The surface that the binder covered on adenine phosphoribosyltransferase ran from a proline-rich loop near the N-terminus, across a largely nonpolar patch, to another loop bearing a tyrosine, with charged residues scattered among them.

The target had this sequence: MDLKSSIRTIVDYPKPGIRFRDITSLLCYPEAFRYSVDLLYQEFHSTELDGLIAVDARGFLFASALAYQLHLPLFLVRKEGKLPGETISSDYELEYATNRLEMHIDSFEAGSRVAIIDDLIATGGTAMATVKLIEELGGSVVACAVVVELTDLGGRDRISPIPLHSLVTFREDEIRASQCLCD

The starting design was a three-helix minibinder of 67 residues: NNESEEERKEKRLIKAIELAYLAYEEGGISEEELEELIELLEEYRDDDDAFEYLLFYILYQLKKKKR

The two are predicted to dock like this:
């Protein structure tokens, strides 16, 4: 199974010279989606974890399936304003933007070991904002895993020393022709 | 609250435009590209995915010009 070929690239969107990596094509092919979750399972099945952190919004798709397989609690990190009840929020200011995310204040006990699951990492801003939320609740981030890593924007280095596991990588100058399986 | 979602989007838009000007000043993009980027950043200000890819492009141009 070539997982990378299941991810559609929309060339020249939103402008000429940009390659938009559209992960939704992977979701339309059940074998590719299953394989992506199986790879995440292989990464974490022997890791001591108290739960998984699902990042808004496409991280939910992979993290929920993985949590089901691992028999672990699933905790949501959402854009500010999306969670009911009492939450904490974290800003992580990058050179270009603020990321404001939140999670429930009672997600897990202090000392809990968790992994962050998301669909894509580029600059690492979302991942770092998520790490800050977890650490503010007294948790420890064992690893971050993503389906797609865009390797030219420093996300891996930004979250160091937290290990990053990426199922697929893309460079900015890379073009991959793919056929969406559900088209 | 003191900072609404719209205020956060405005701040990110201003910062993205500043980065586009920096990329132009450093020779990473042309004046035509700068004008196009500003227009597209405004157009996609409410589309998080498209906006982020525009920003990724700008950041990439800045990084490939640095040593």
């Amino acid at each position: 199974m070539d997982l990378k070929s299941s991810i559609r690239t929309i060339v020249d969107y939103p402008k000429p010279g940009i390659r938009f990596r559209d992960i939704t094509s992977l979701l339309c092919y059940p074998e590719a989606f299953r394989y992506s979750v199986d790879l995440l399972y292989q990464e974490f099945h022997s890791t001591e974890l108290d739960g998984l952190i699902a990042v808004d919004a496409r991280g939910f798709l992979f993290a929920s399936a993985l949590a089901y397989q691992l028999h672990l609690p699933l905790f949501l990190v959402r854009k500010e304003g999306k969670l009911p009840g009492e939450t904490i929020s974290s800003d992580y200011e990058l050179e270009y933007a603020t990321n404001r995310l939140e999670m429930h204040i009672d997600s897990f006990e202090a000392g809990s070991r968790v992994a962050i699951i998301d669909d894509l990492i580029a600059t690492g801003g979302t991942a770092m904002a998520t790490v800050k939320l977890i650490e503010e609740l007294g948790g420890s981030v064992v690893a971050c895993a993503v389906v797609v890593e865009l390797t030219d924007l420093g996300g891996r280095d930004r979250i160091s020393p937290i290990p990053l596991h990426s199922l697929v990588t893309f460079r900015e100058d890379e073009i991959r022709a793919s056929q969406c399986l559900c088209d | 609250n003191n900072e609404s979602e719209e205020e956060r989007k405005e701040k990110r838009l201003i910062k993205a435009i500043e980065l586009a000007y920096l990329a132009y000043e450093e020779g990473g993009i042309s004046e035509e590209e700068l004008e196009e980027l500003i227009e597209l950043l405004e157009e996609y200000r409410d589309d998080d995915d498209a906006f982020e890819y525009l920003l990724f492009y700008i950041l990439y141009q800045l990084k490939k010009k640095k040593r």

Every structure and binding outcome here was computed, and none was measured. A script chose the mutations, all in the binder, and each variant was compared with the incumbent, the best design up to that point.

The first variant carried E36→D, Y57→W and Y60→D. In helix 2, E36 had formed a salt bridge with target K15; in helix 3, Y57 had rested against target K15 and I18, and Y60 against target D152 and E172. The predicted consequence was much weaker binding. No reliable binding arrangement emerged, so the blame could not be divided among the three.

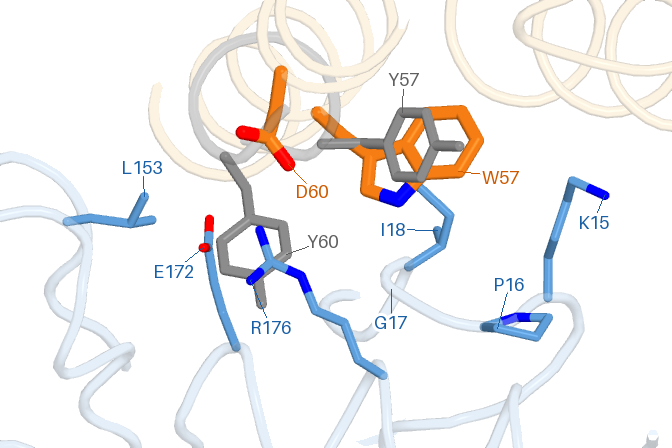
Y57→W and Y60→D near target K15, I18 and E172, with old side chains gray, new ones orange and target residues blue. Dashes in these pictures mark polar contacts in a single prediction; the discussion ignores those that don't recur across predictions.

Next came D49→V and L54→D in helix 3. D49 had touched target F20 and paired with target R58, while L54 had covered target P14 and K15. When these were applied, modelled binding weakened sharply, and the binder could not be placed with confidence. Removing a salt bridge and pressing a carboxylate against a proline could each have been costly.

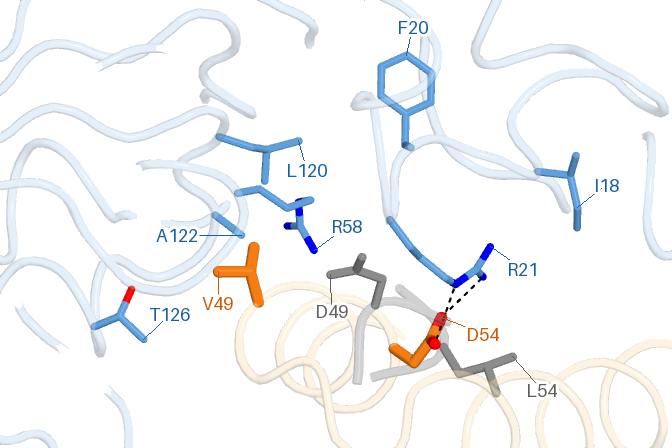
L54→D and D49→V, with target I18, F20 and R58.

K15→R, D49→G and Y60→F followed. The binder's own K15, in helix 1, had leaned on target Y96, D49 on target F20 and R58, and Y60 on target D152 and E172. Afterward, predicted affinity fell below the incumbent's. R15 still met target Y96 and F60 reached target L153, E172 and I175, but G49 only grazed target F20. The missing salt bridge was a plausible cause.

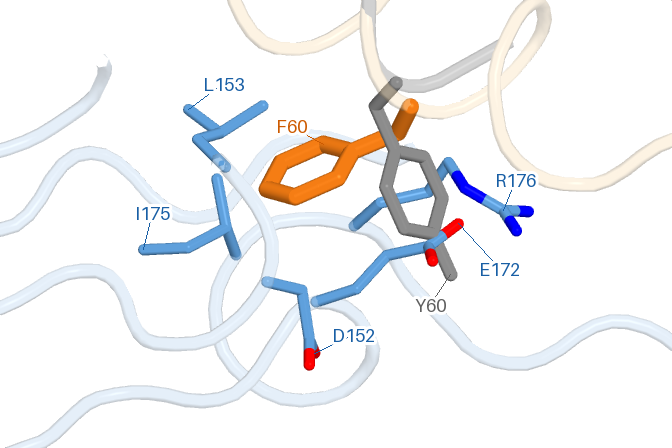
Y60→F among target D152, L153, E172 and I175.

Another variant combined K15→Q, Y53→F and K63→M. Binder K15 had touched target Y96, and K63 had skimmed target D152 through G154. Y53 had nestled among target I18, R19, F20 and L150, hydrogen bonding to the backbone of target R21. The computed result was far poorer binding, with no trustworthy pose. Phenylalanine lacks the hydroxyl that probably made that bond, though its effect was not isolated.

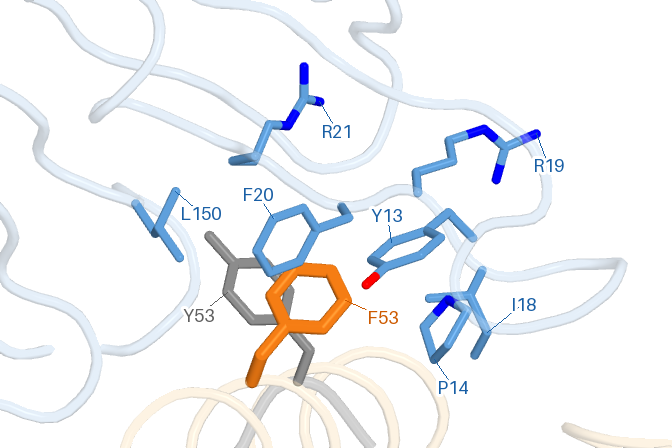
Y53→F beside target I18, F20, R21 and L150.

Y44→L and L59→K altered both sides of the interface, where Y44 had lain against target P14 and L59 against target Y96. With this pair applied, the predicted hold on the target loosened greatly. The placement was uncertain, but losing a ring beside proline and charging a nonpolar contact were both reasonable suspects.

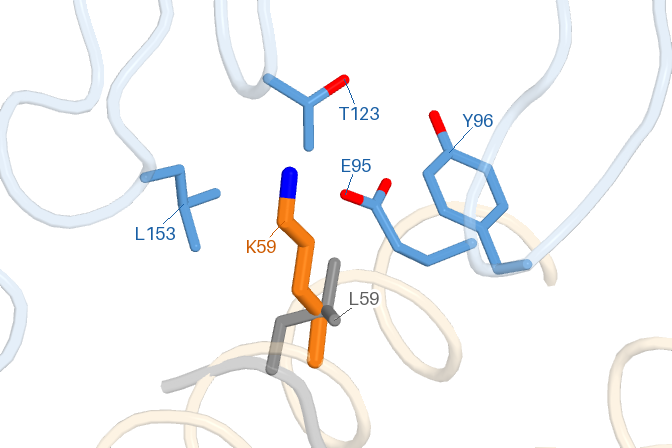
L59→K near target E95, Y96 and L153.

F56→E and Y57→K changed adjacent residues of helix 3. F56 had sat on target A122, T123, L150 and L153, and Y57 on target K15 and I18. After these mutations, the binder showed a large loss in expected affinity and no dependable pose. Two charged side chains presumably made poor substitutes for rings on largely nonpolar surfaces.

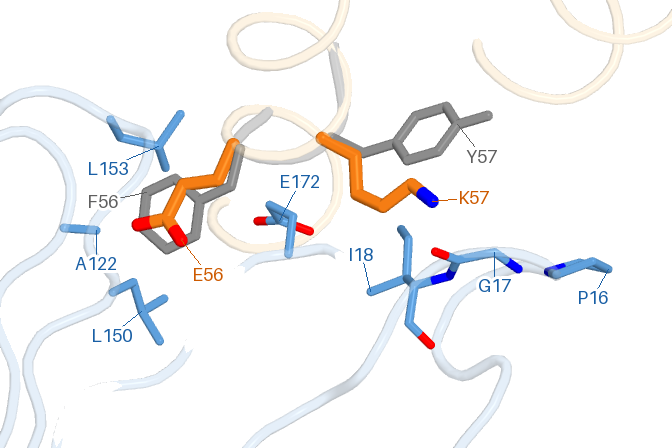
F56→E and Y57→K laid onto the earlier design's pose, near target I18, A122, L150 and L153.

The same two rings were replaced in F56→L and Y57→M, joined by E33→H at a residue that had formed a salt bridge with target K15. The consequence for modelled binding was a steep decline, and the new contacts could not be read reliably. Nonpolar character alone may have been insufficient in helix 3, although the removed charge clouded that inference.

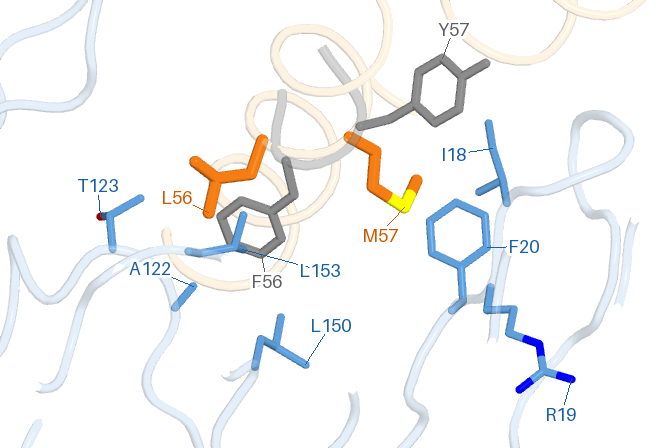
F56→L and Y57→M, with target I18, F20, A122 and L150.

Then came R8→K, L54→H and L55→A. R8 had paired with target E80 while lying against the like-charged target R100; L54 had covered target P14 and K15, and L55 had met target Y96. Once these were made, predicted binding weakened. K8 kept the salt bridge and A55 still reached target Y96, but the binder shifted: H54 hydrogen bonded to target R176, and both E33 and E36 let go of target K15. Leucine at 54 may have helped seat the binder on the proline-rich loop.

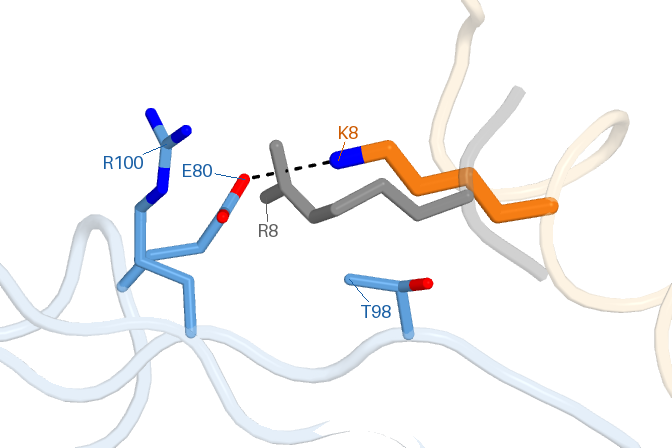
R8→K near target E80, T98 and R100.

L40→F and Y57→W both faced that loop, where L40 had touched target K15, and Y57 target K15 and I18. After this change, the binder gained predicted affinity, and both mutations passed into a new incumbent. F40 spread over target P14, K15 and P16, W57 kept the tyrosine's partners, and Y44 picked up target Y13. Broader packing may have outweighed the loss of both salt bridges to target K15. Evidently tryptophan at 57 could be accommodated, which cast suspicion on its companions in the first variant.

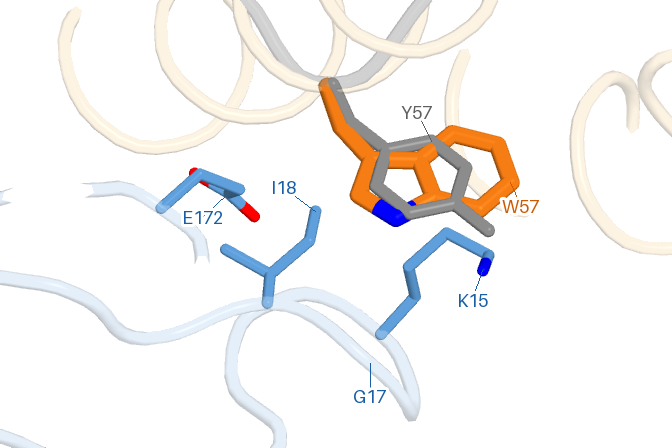
Y57→W beside target K15, G17, I18 and E172.

On that background came N1→S and F56→D. N1 had brushed target E80, and F56 had occupied the patch around target L150 and L153. The outcome was poorer computed binding. S1 behaved like its predecessor, whereas D56 made only glancing contact with target A122 and T123. The likelier cause was therefore the aspartate, a charge poorly suited to nonpolar surroundings.

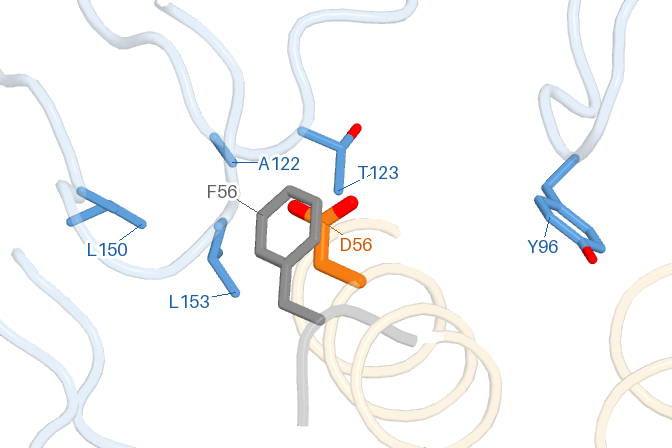
F56→D among target Y96, A122, T123, L150 and L153.

N1→R, L19→V and K63→W were tried together. N1 had lain at the fringe of target E80, L19 had met target Y96, and K63 by now hydrogen bonded to the backbone of target D152. When they were applied, expected binding dropped steeply, leaving no credible pose. Shorter reach at 19 or the loss of lysine's amino group at 63 might have contributed.

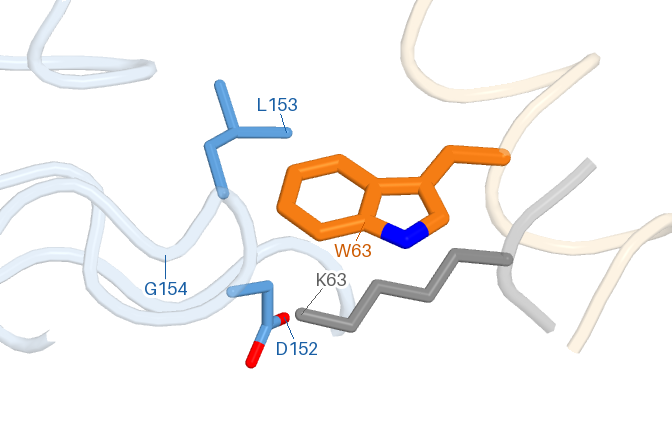
K63→W near target D152, L153 and G154.

In the variant with Y44→F and L55→F, the old tyrosine had contacted target Y13 and P14, and the old leucine target Y96. After the exchange, predicted affinity trailed the incumbent's. Both phenylalanines kept those partners, so the contacts did not explain the loss.

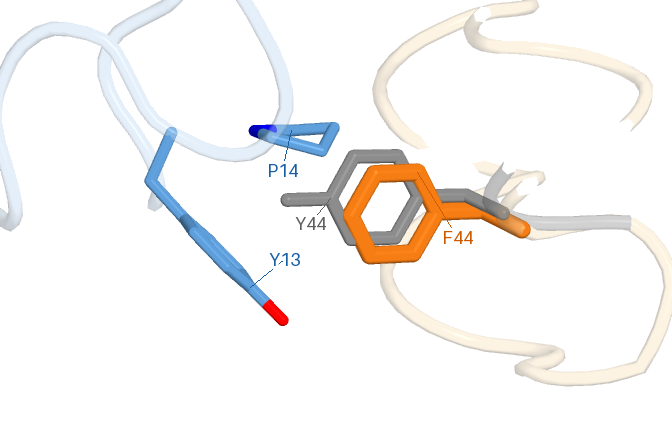
Y44→F beside target Y13 and P14.

K15→I, W57→M and K63→Y came next. Binder K15 had lain along target E95 and Y96, W57 along target K15 and I18, and K63 had bonded to target D152. Their modelled effect was much worse binding, without a well-defined complex. As in earlier variants, removing the ring at 57 accompanied a large loss, though never as the only change.

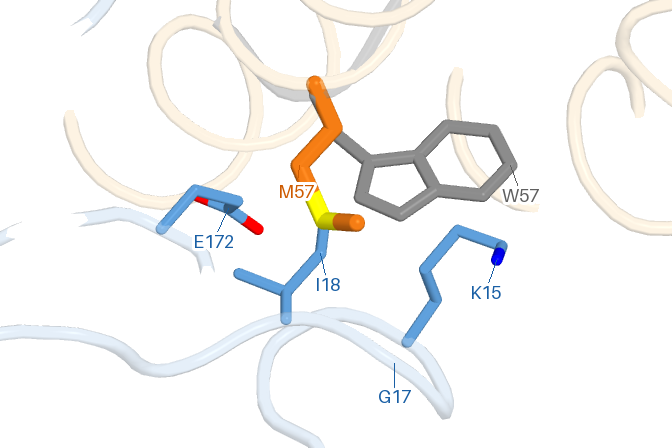
W57→M laid onto the earlier design's pose, near target K15, G17 and I18.

A further variant held A16→L, F40→Q and Y44→W. A16 had just reached target Y96, F40 had spanned target P14 through P16, and Y44 had met target Y13 and P14. With these in place, predicted binding weakened greatly. L16 remained marginal and W44 kept its partners, but Q40 retained only target K15, from which L37 and W57 both came away. The polar glutamine or the bulkier tryptophan may have disturbed the fit around the loop.

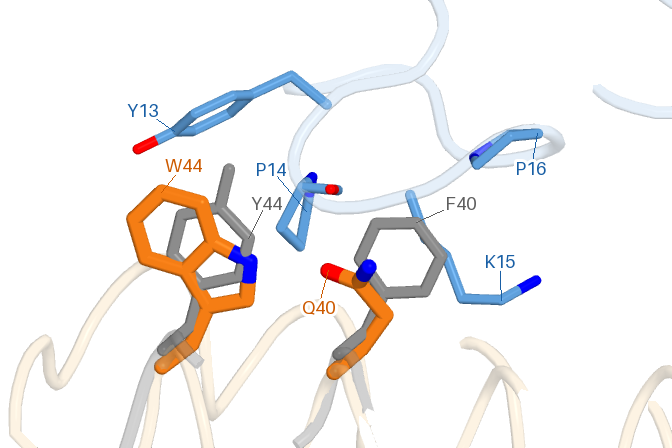
F40→Q and Y44→W along target Y13, P14, K15 and P16.

R12→I, Y53→G and W57→I followed. R12 had grazed target Y96, Y53 had engaged target I18, F20, R21 and L150, and W57 had covered target K15 and I18. Afterward, computed affinity lay far below the incumbent's, and the binder's position was in doubt. Stripping away two rings probably removed much of the packing around target I18.

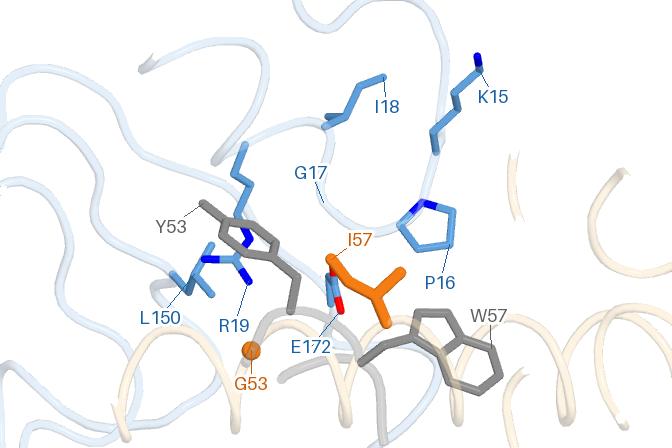
Y53→G and W57→I, with target K15, I18, R19 and L150.

Then came L22→K, F40→A and L55→G. L22 had made no consistent contact with the target, F40 had covered target P14 through P16, and L55 had touched target Y96. The predicted consequence was improved binding, and all three were carried forward. K22 found no regular partner, while A40 and G55 only skimmed their old ones. Elsewhere, binder K15 gained a hydrogen bond to the backbone of target L94 and a contact with target A97, and E36 regained its salt bridge with target K15. Smaller side chains may have let their neighbors settle closer, though no single mutation could take the credit.

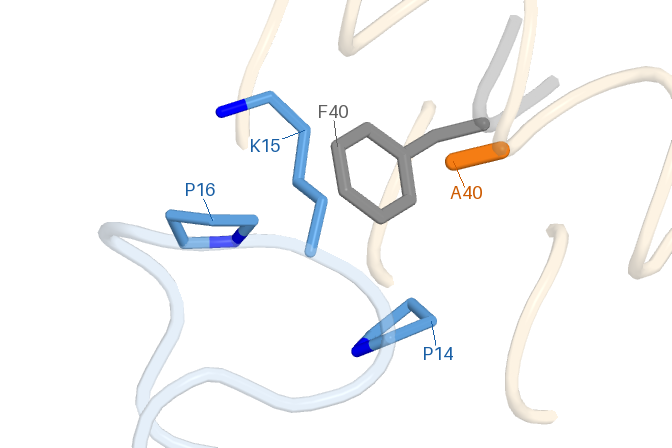
F40→A beside target P14, K15 and P16.

N2→H, L19→F and F56→N were made on this incumbent. N2 had lacked a lasting partner, L19 had met target E95 and Y96, and F56 had touched target Y96 as well as the nonpolar patch. When they were applied, modelled binding strengthened, and this variant took over. H2 stayed unengaged, F19 kept the leucine's partners, and N56 lay against target Y96 and L153, hydrogen bonding to the tyrosine. A neutral amide might have suited a site where carboxylates had not, but the new ring at 19 could equally have supplied the gain.

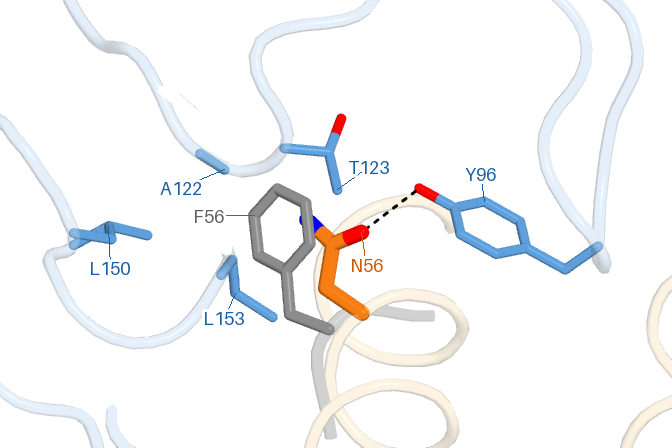
F56→N among target Y96, A122, T123, L150 and L153.

E36→L and Y44→N changed helix 2, where E36 had paired with target K15 and touched target P16, and Y44 had rested on target Y13 and P14. After these mutations, the binder lost much of its predicted affinity and had no convincing pose, so neither was kept. Giving up a salt bridge and a ring together probably loosened its hold on the loop.

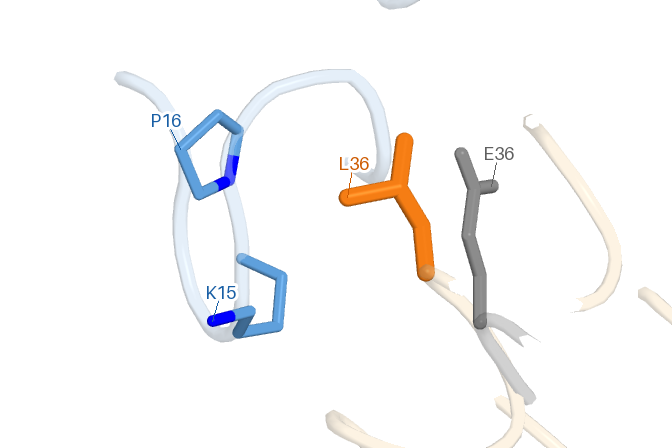
E36→L near target K15 and P16.

The best design overall thus carried N2→H, L19→F, L22→K, L40→A, L55→G, F56→N and Y57→W. It was predicted to bind far better than the start, through a confidently modelled interface.

Its sequence was: NHESEEERKEKRLIKAIEFAYKAYEEGGISEEELEELIEALEEYRDDDDAFEYLGNWILYQLKKKKR

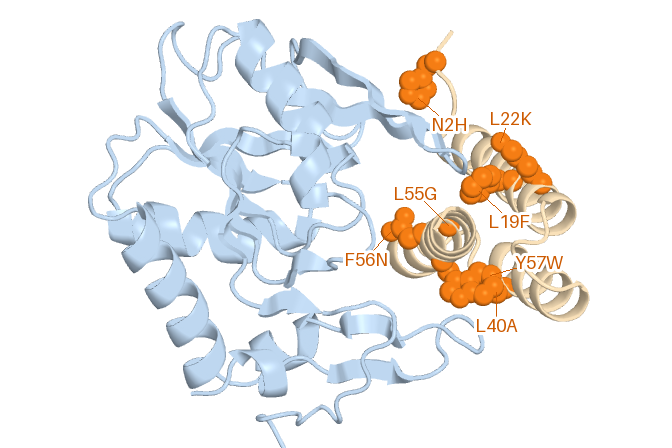
The whole final complex, with the target pale blue, the binder pale orange and side chains that differ from the start as orange spheres.

What the predictions favored was a binder that held both target loops. At the proline-rich loop and the strand after it, that meant aromatic side chains at binder positions 44, 53 and 57, with a nonpolar leucine at 54 and Y53 hydrogen bonding to the backbone of target R21. Around target Y96, it meant nonpolar packing from binder F19 and L59, and hydrogen bonding from binder K15 and N56. Complementary charges completed the interface, with binder R8, K15, E36, D48 and D49 meeting target E80, E93, K15, K79 and R58, respectively.

Because mutations always came in groups, the lessons for single positions remained inferences. Bulk appeared dispensable at binder positions 40 and 55, where alanine and glycine served. The predictions argued against acidic side chains at 54 or 56, removing the aspartate at 49, replacing the tyrosines at 44 or 53, and leaving position 57 without an aromatic ring.